The target is a bacterial YtkA-like domain-containing protein: MKKLAALFLVSVLGVMGLNAWEQTLKANDLEVKIKSVGNPIKGDNTFILSPTLKGKALEKAIVRVQFMMPEMPGMPAMKEMAQVSEKNGLYEAKTNLSMNGTWQVRVDIKSKEGQVYRAKTSLDL

The starting binder is a nanobody, numbered sequentially along its chain: QVQLQESGGGLVQAGGSLRVSCAASGRTDKHWVLAWFRQAPGKEREFLAAMFYAGDTYYGDSVRGRFTISRDYAKNSVDLQLDGLRPEDTAVYYCAAIKLSFTGDSASYTIYWGQGTQVTVSS

Every structure and binding outcome described here comes from computation rather than experiment.

In round 1, K30S and H31S in CDR1 make the starting nanobody a better predicted binder. K30 only rests against target D124, whereas S30 also hydrogen-bonds to it and to target T102, including a backbone-to-backbone bond. S31 reaches T102 through its backbone. The small serines plausibly let the loop approach this strand more closely, and both enter the running best.

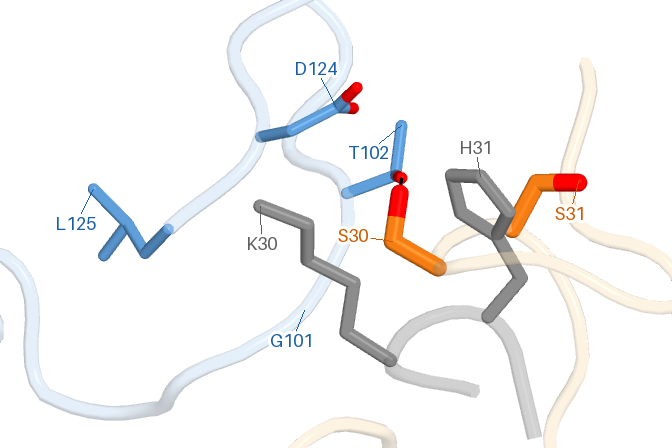
K30S and H31S near target T102 and D124, with old side chains gray, new ones orange and target residues blue. Throughout, dashed lines are the polar contacts of just the one model drawn; the text goes by what most predictions agree on, which may be fewer bonds.

In round 2, the binder with S101Y and G104I in CDR3 is expected to bind less avidly than the running best. Y101 finds no stable partner, and I104 trades glycine's backbone hydrogen bond to target K120 for packing against A119 and K120. The loop may need glycine's flexibility, although neither mutation is tested alone.

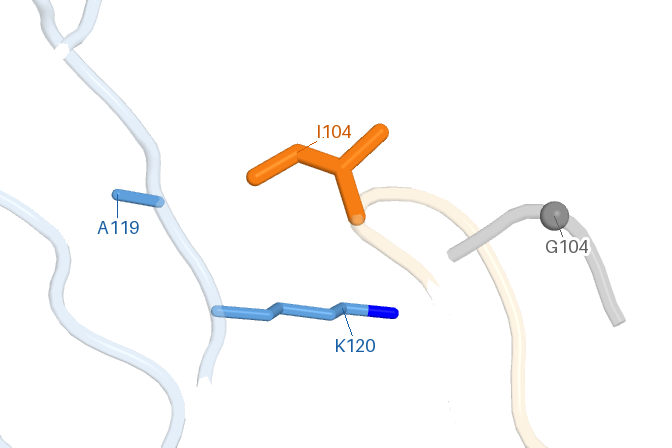
G104I near target A119 and K120, with the old binder overlaid on the new pose.

Following F102L in round 3, predicted binding is essentially unaltered. Leucine keeps this CDR3 position against target Q104, packs with S122 in place of K120, and makes a backbone hydrogen bond to K120. An aromatic ring appears dispensable here, but the mutation is not carried forward.

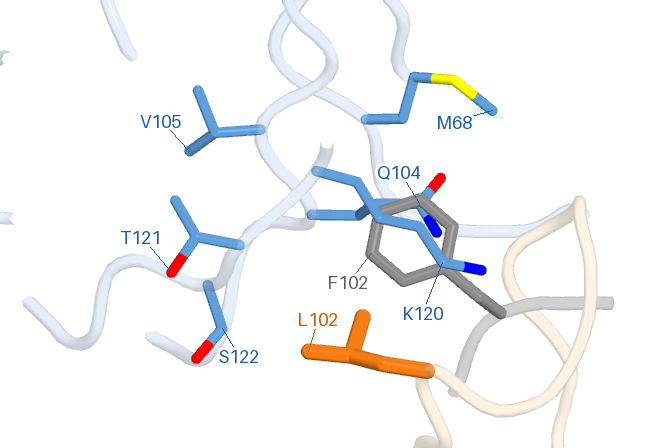
F102L near target Q104, K120 and S122.

Round 4 combines S30K with A54S in CDR2, and modelled binding is compromised. Binder position 54 lies against target N100 either way. K30 still touches target D124 but loses much of serine's hydrogen bonding, and binder S31 releases target T102, which suggests that the cost lies in CDR1.

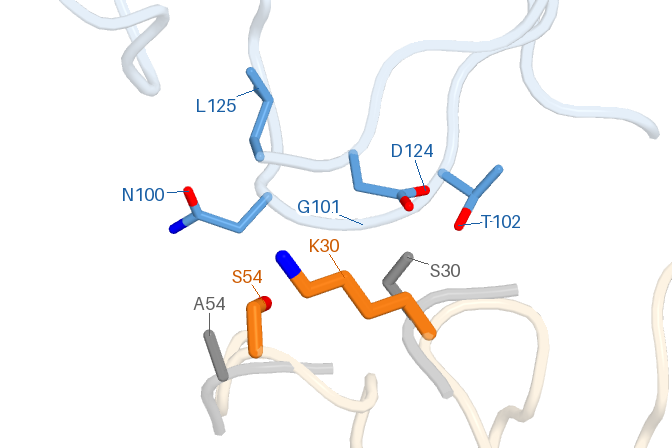
S30K and A54S near target N100, T102 and D124.

With S30T and D56E applied in round 5, binding is predicted to be greatly reduced. In the running best, D56 of CDR2 forms a salt bridge with target K42 and hydrogen-bonds to N100, while binder S30 holds target T102 and D124. Both mutations are conservative, yet the variant cannot be placed reliably on the target, so no new contacts explain the loss.

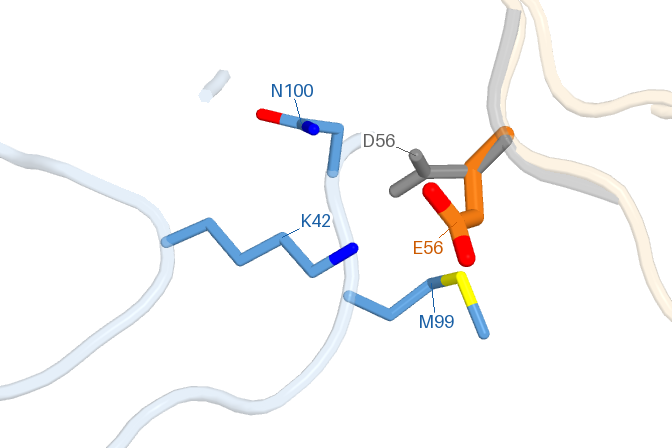
D56E near target K42, M99 and N100, with the variant overlaid on the earlier design's pose.

In round 6, S31V and L100W make the nanobody a far poorer predicted binder than the running best. Beforehand, the binder's S31 backbone bonds to target T102, and L100 in CDR3 sits against target P70 and M72. Tryptophan may be too large for that spot, but the modelled complex is uncertain and valine could also contribute.

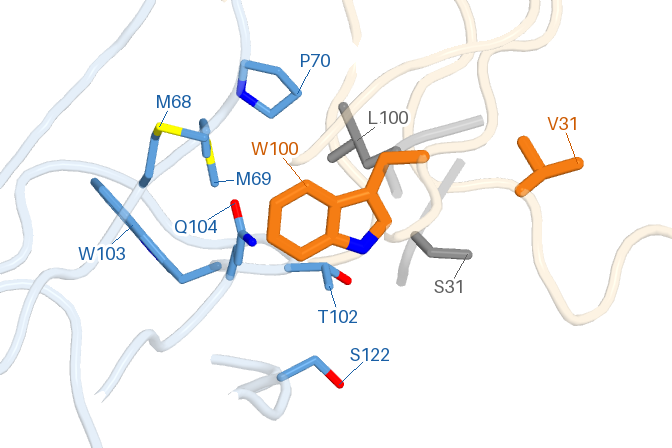
L100W and S31V near target P70, T102 and Q104.

In round 7, the binder with S30N and I98S is expected to bind far less avidly than the running best. The pair replaces the serine bonded to target T102 and D124, and the CDR3 isoleucine that covers target M72. A small polar residue would plausibly suit that methionine poorly, though no dependable binding geometry emerges to confirm this.

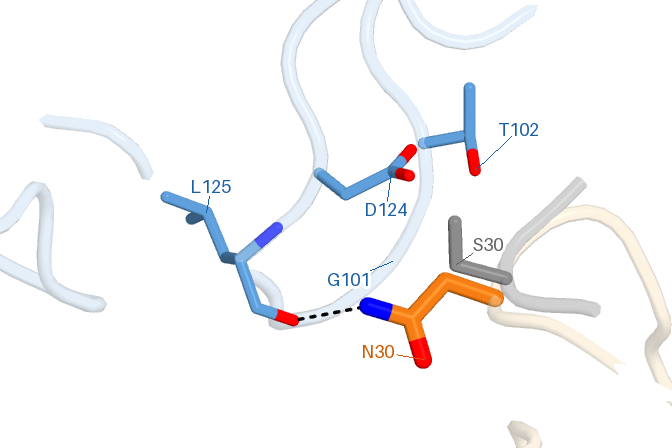
S30N near target T102 and D124.

Following S31K and I98F in round 8, predicted binding is reduced. K31 gains a salt bridge with target D124, and F98 reaches target P73 as well as M72. However, binder positions 30 and 31 both lose their hydrogen bonds to target T102, and the added charge pairing and packing apparently do not compensate.

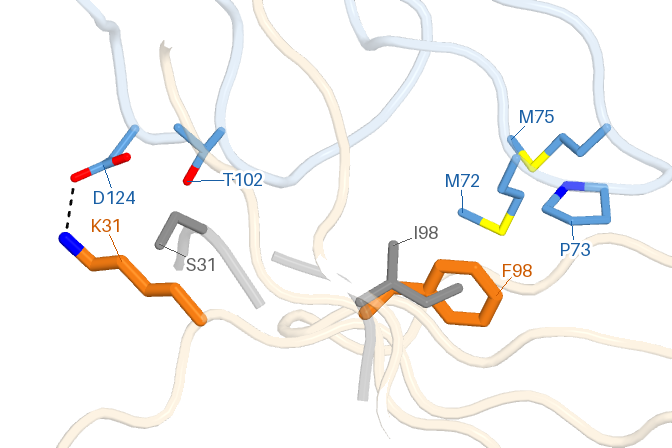
I98F and S31K near target M72, P73, T102 and D124.

When S30K is made alone in round 9, modelled binding is compromised. Lysine keeps a backbone bond to target T102 and contact with D124, but loses the backbone pairing and serine's side-chain hydrogen bonds. This isolates a preference for serine over lysine, which probably contributes to rounds 1 and 4.

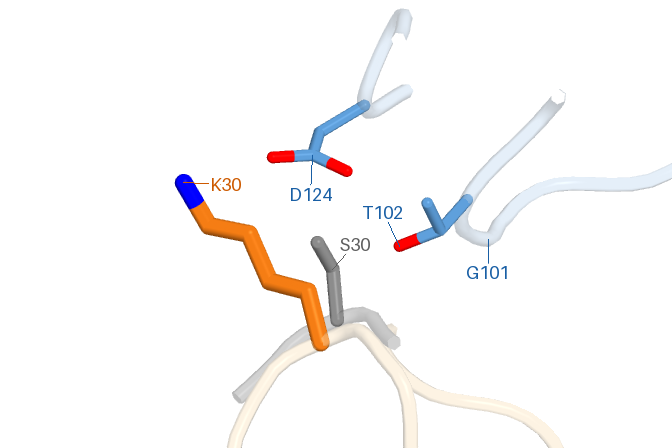
S30K near target G101, T102 and D124.

With I98Y and S108Y applied in round 10, predicted binding is roughly maintained. Y98 keeps target M72, adds P73 and M75, and hydrogen-bonds to the P73 backbone, while binder position 108 only grazes target P70 before and after. Losses elsewhere, including the salt bridge from binder D105 to target R118, may offset the gains. The running best is unchanged.

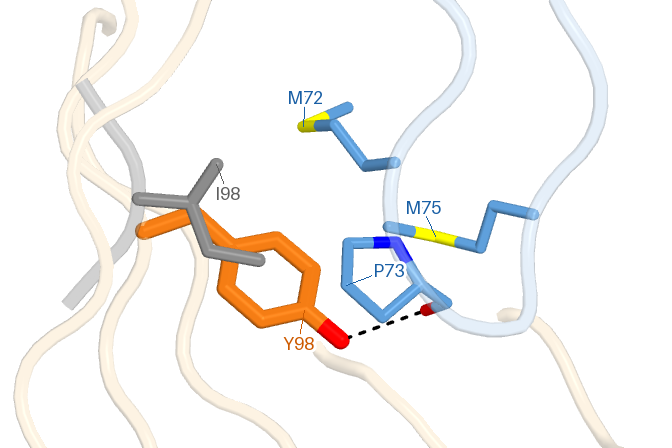
I98Y near target M72, P73 and M75.

In round 11, T103S and S106D in CDR3 make the nanobody a better predicted binder than the running best. Neither original residue has a lasting target contact. S103 now brushes target K120, and D106 forms a salt bridge with target R106, although binder D105 loses its bridge to R118. An extra carboxylate plausibly suits this basic surface, but the two effects are not separated. Both mutations are kept.

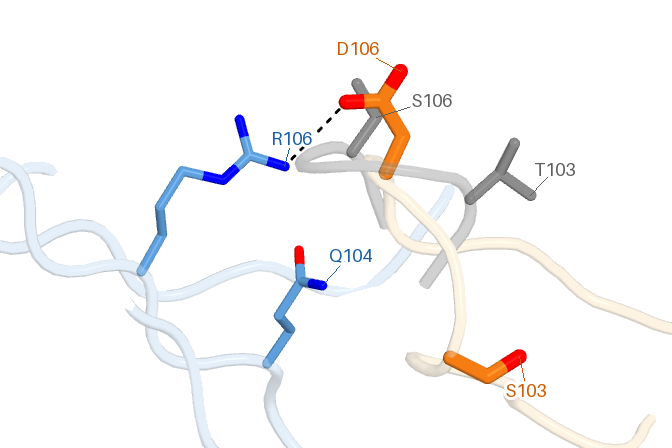
S106D and T103S near target Q104 and R106.

In round 12, the binder with F102M is expected to bind more avidly than the running best. Phenylalanine lies across target T102, W103 and Q104, whereas methionine lies against Q104 and K120, and binder A107 gains contact with target M69. A flexible, unbranched side chain may fit better among these long target side chains. M102 is carried forward.

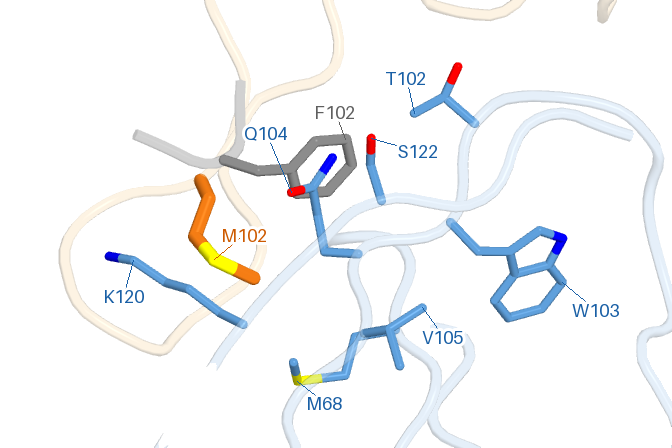
F102M near target T102, W103, Q104 and K120.

Following D106Y and A107I in round 13, predicted binding is sharply reduced. D106, by now only lightly touching target R106, gives way to an uncharged ring that skims target Q104. I107 keeps alanine's contacts with target M69, P70 and Q104 but loses M68, and binder Y109 leaves target P70. Added bulk, lost charge or both may unsettle the loop.

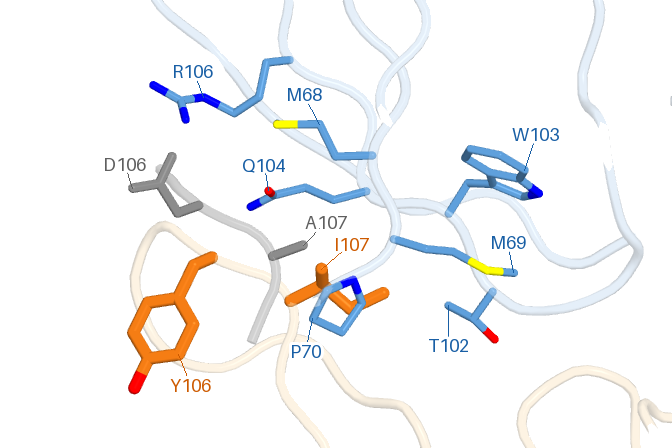
A107I and D106Y near target M68, P70, Q104 and R106.

When M102I is made in round 14, modelled binding is compromised. Isoleucine retains target Q104 but shifts from K120 to T121 and S122, while binder A107 loses target M68 and M69. Since phenylalanine and leucine perform alike and methionine surpasses both phenylalanine and isoleucine, shape seems to matter here beyond hydrophobicity.

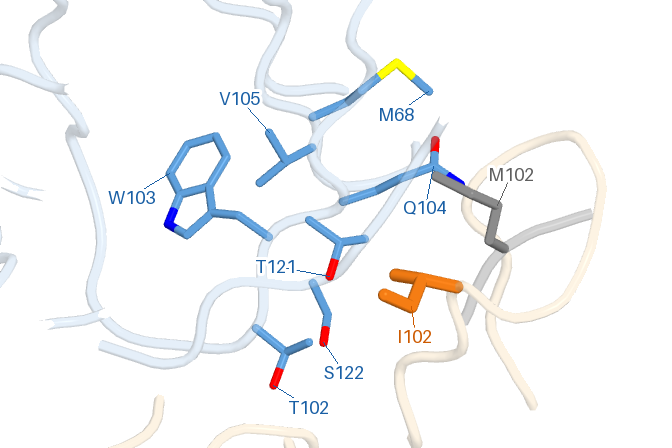
M102I near target Q104, T121 and S122.

With D56A applied in round 15, predicted binding is enhanced. Alanine stays against target N100 but gives up aspartate's hydrogen bonds there and its salt bridge with target K42. Binder F52 gains target G101 and T102, and binder A54 gains target D124, while binder S30 loses its backbone bonds to T102. The smaller residue may let CDR2 settle into packing that outweighs the lost polar contacts. A56 joins the running best.

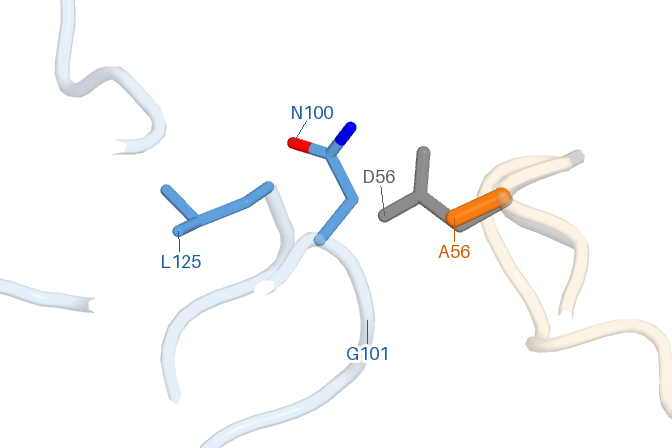
D56A near target N100, G101 and L125, with the old binder overlaid on the new pose.

In round 16, F52Y and L100V make the nanobody a far poorer predicted binder than the running best. Y52 keeps target G101 and T102 but loses M99. The shorter V100 keeps target P70 and picks up Q104, but no longer reaches M72 or T102. Each position thus loses a target methionine, and either loss could underlie the decline.

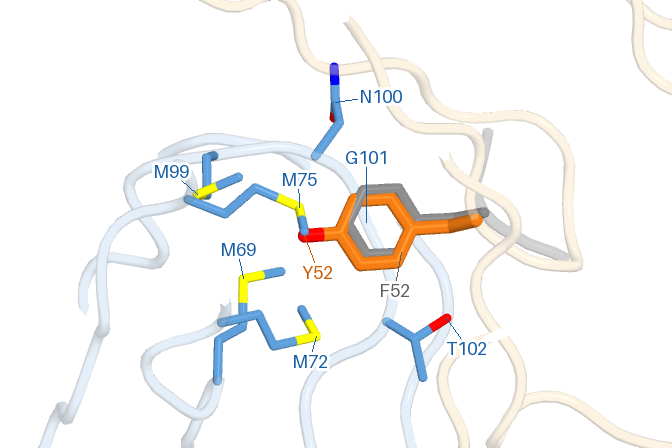
F52Y near target M99, G101 and T102.

The best design overall comes from round 15 and is predicted to bind far better than the starting nanobody. It carries K30S, H31S, D56A, F102M, T103S and S106D: QVQLQESGGGLVQAGGSLRVSCAASGRTDSSWVLAWFRQAPGKEREFLAAMFYAGATYYGDSVRGRFTISRDYAKNSVDLQLDGLRPEDTAVYYCAAIKLSMSGDDASYTIYWGQGTQVTVSS

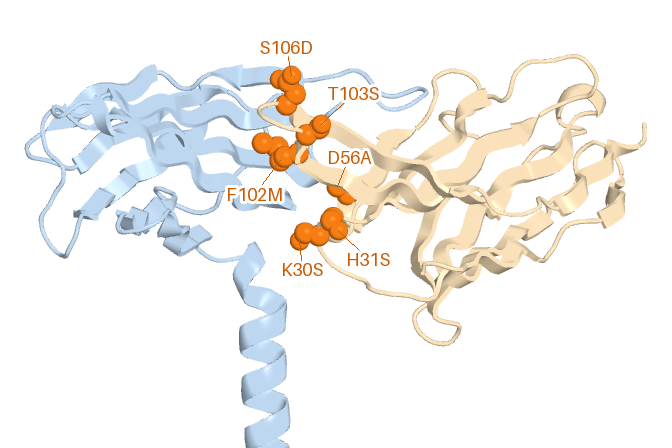
The whole final complex, with the target pale blue, the binder pale orange and side chains that differ from the start as orange spheres.

The predictions favor a binder that covers the target's methionine- and proline-rich loop, P70 to P76, with hydrophobic and aromatic side chains. Binder F37 and F47 in the framework, A50 and Y58 in CDR2, and I98, L100 and Y109 in CDR3 supply this surface, and F52 extends it over target M99, G101 and T102.

Along the target's strands, they favor serine at binder position 30, hydrogen-bonded to target D124, and methionine at binder position 102, against target M68, Q104, R106 and K120. Acidic CDR3 residues appear to suit the basic patch, with binder D105 pairing with target R118 and binder D106 with target K79 in the final model. At binder position 56, alanine is preferred to aspartate despite the lost salt bridge.

In the binder, the predictions argue directly against lysine at 30 and isoleucine at 102. On the weaker evidence of paired mutations, they also discourage other replacements of S30 or S31, glutamate at 56, serine at 98, tyrosine at 52, resizing L100, and bulky side chains at 101, 104, 106 or 107.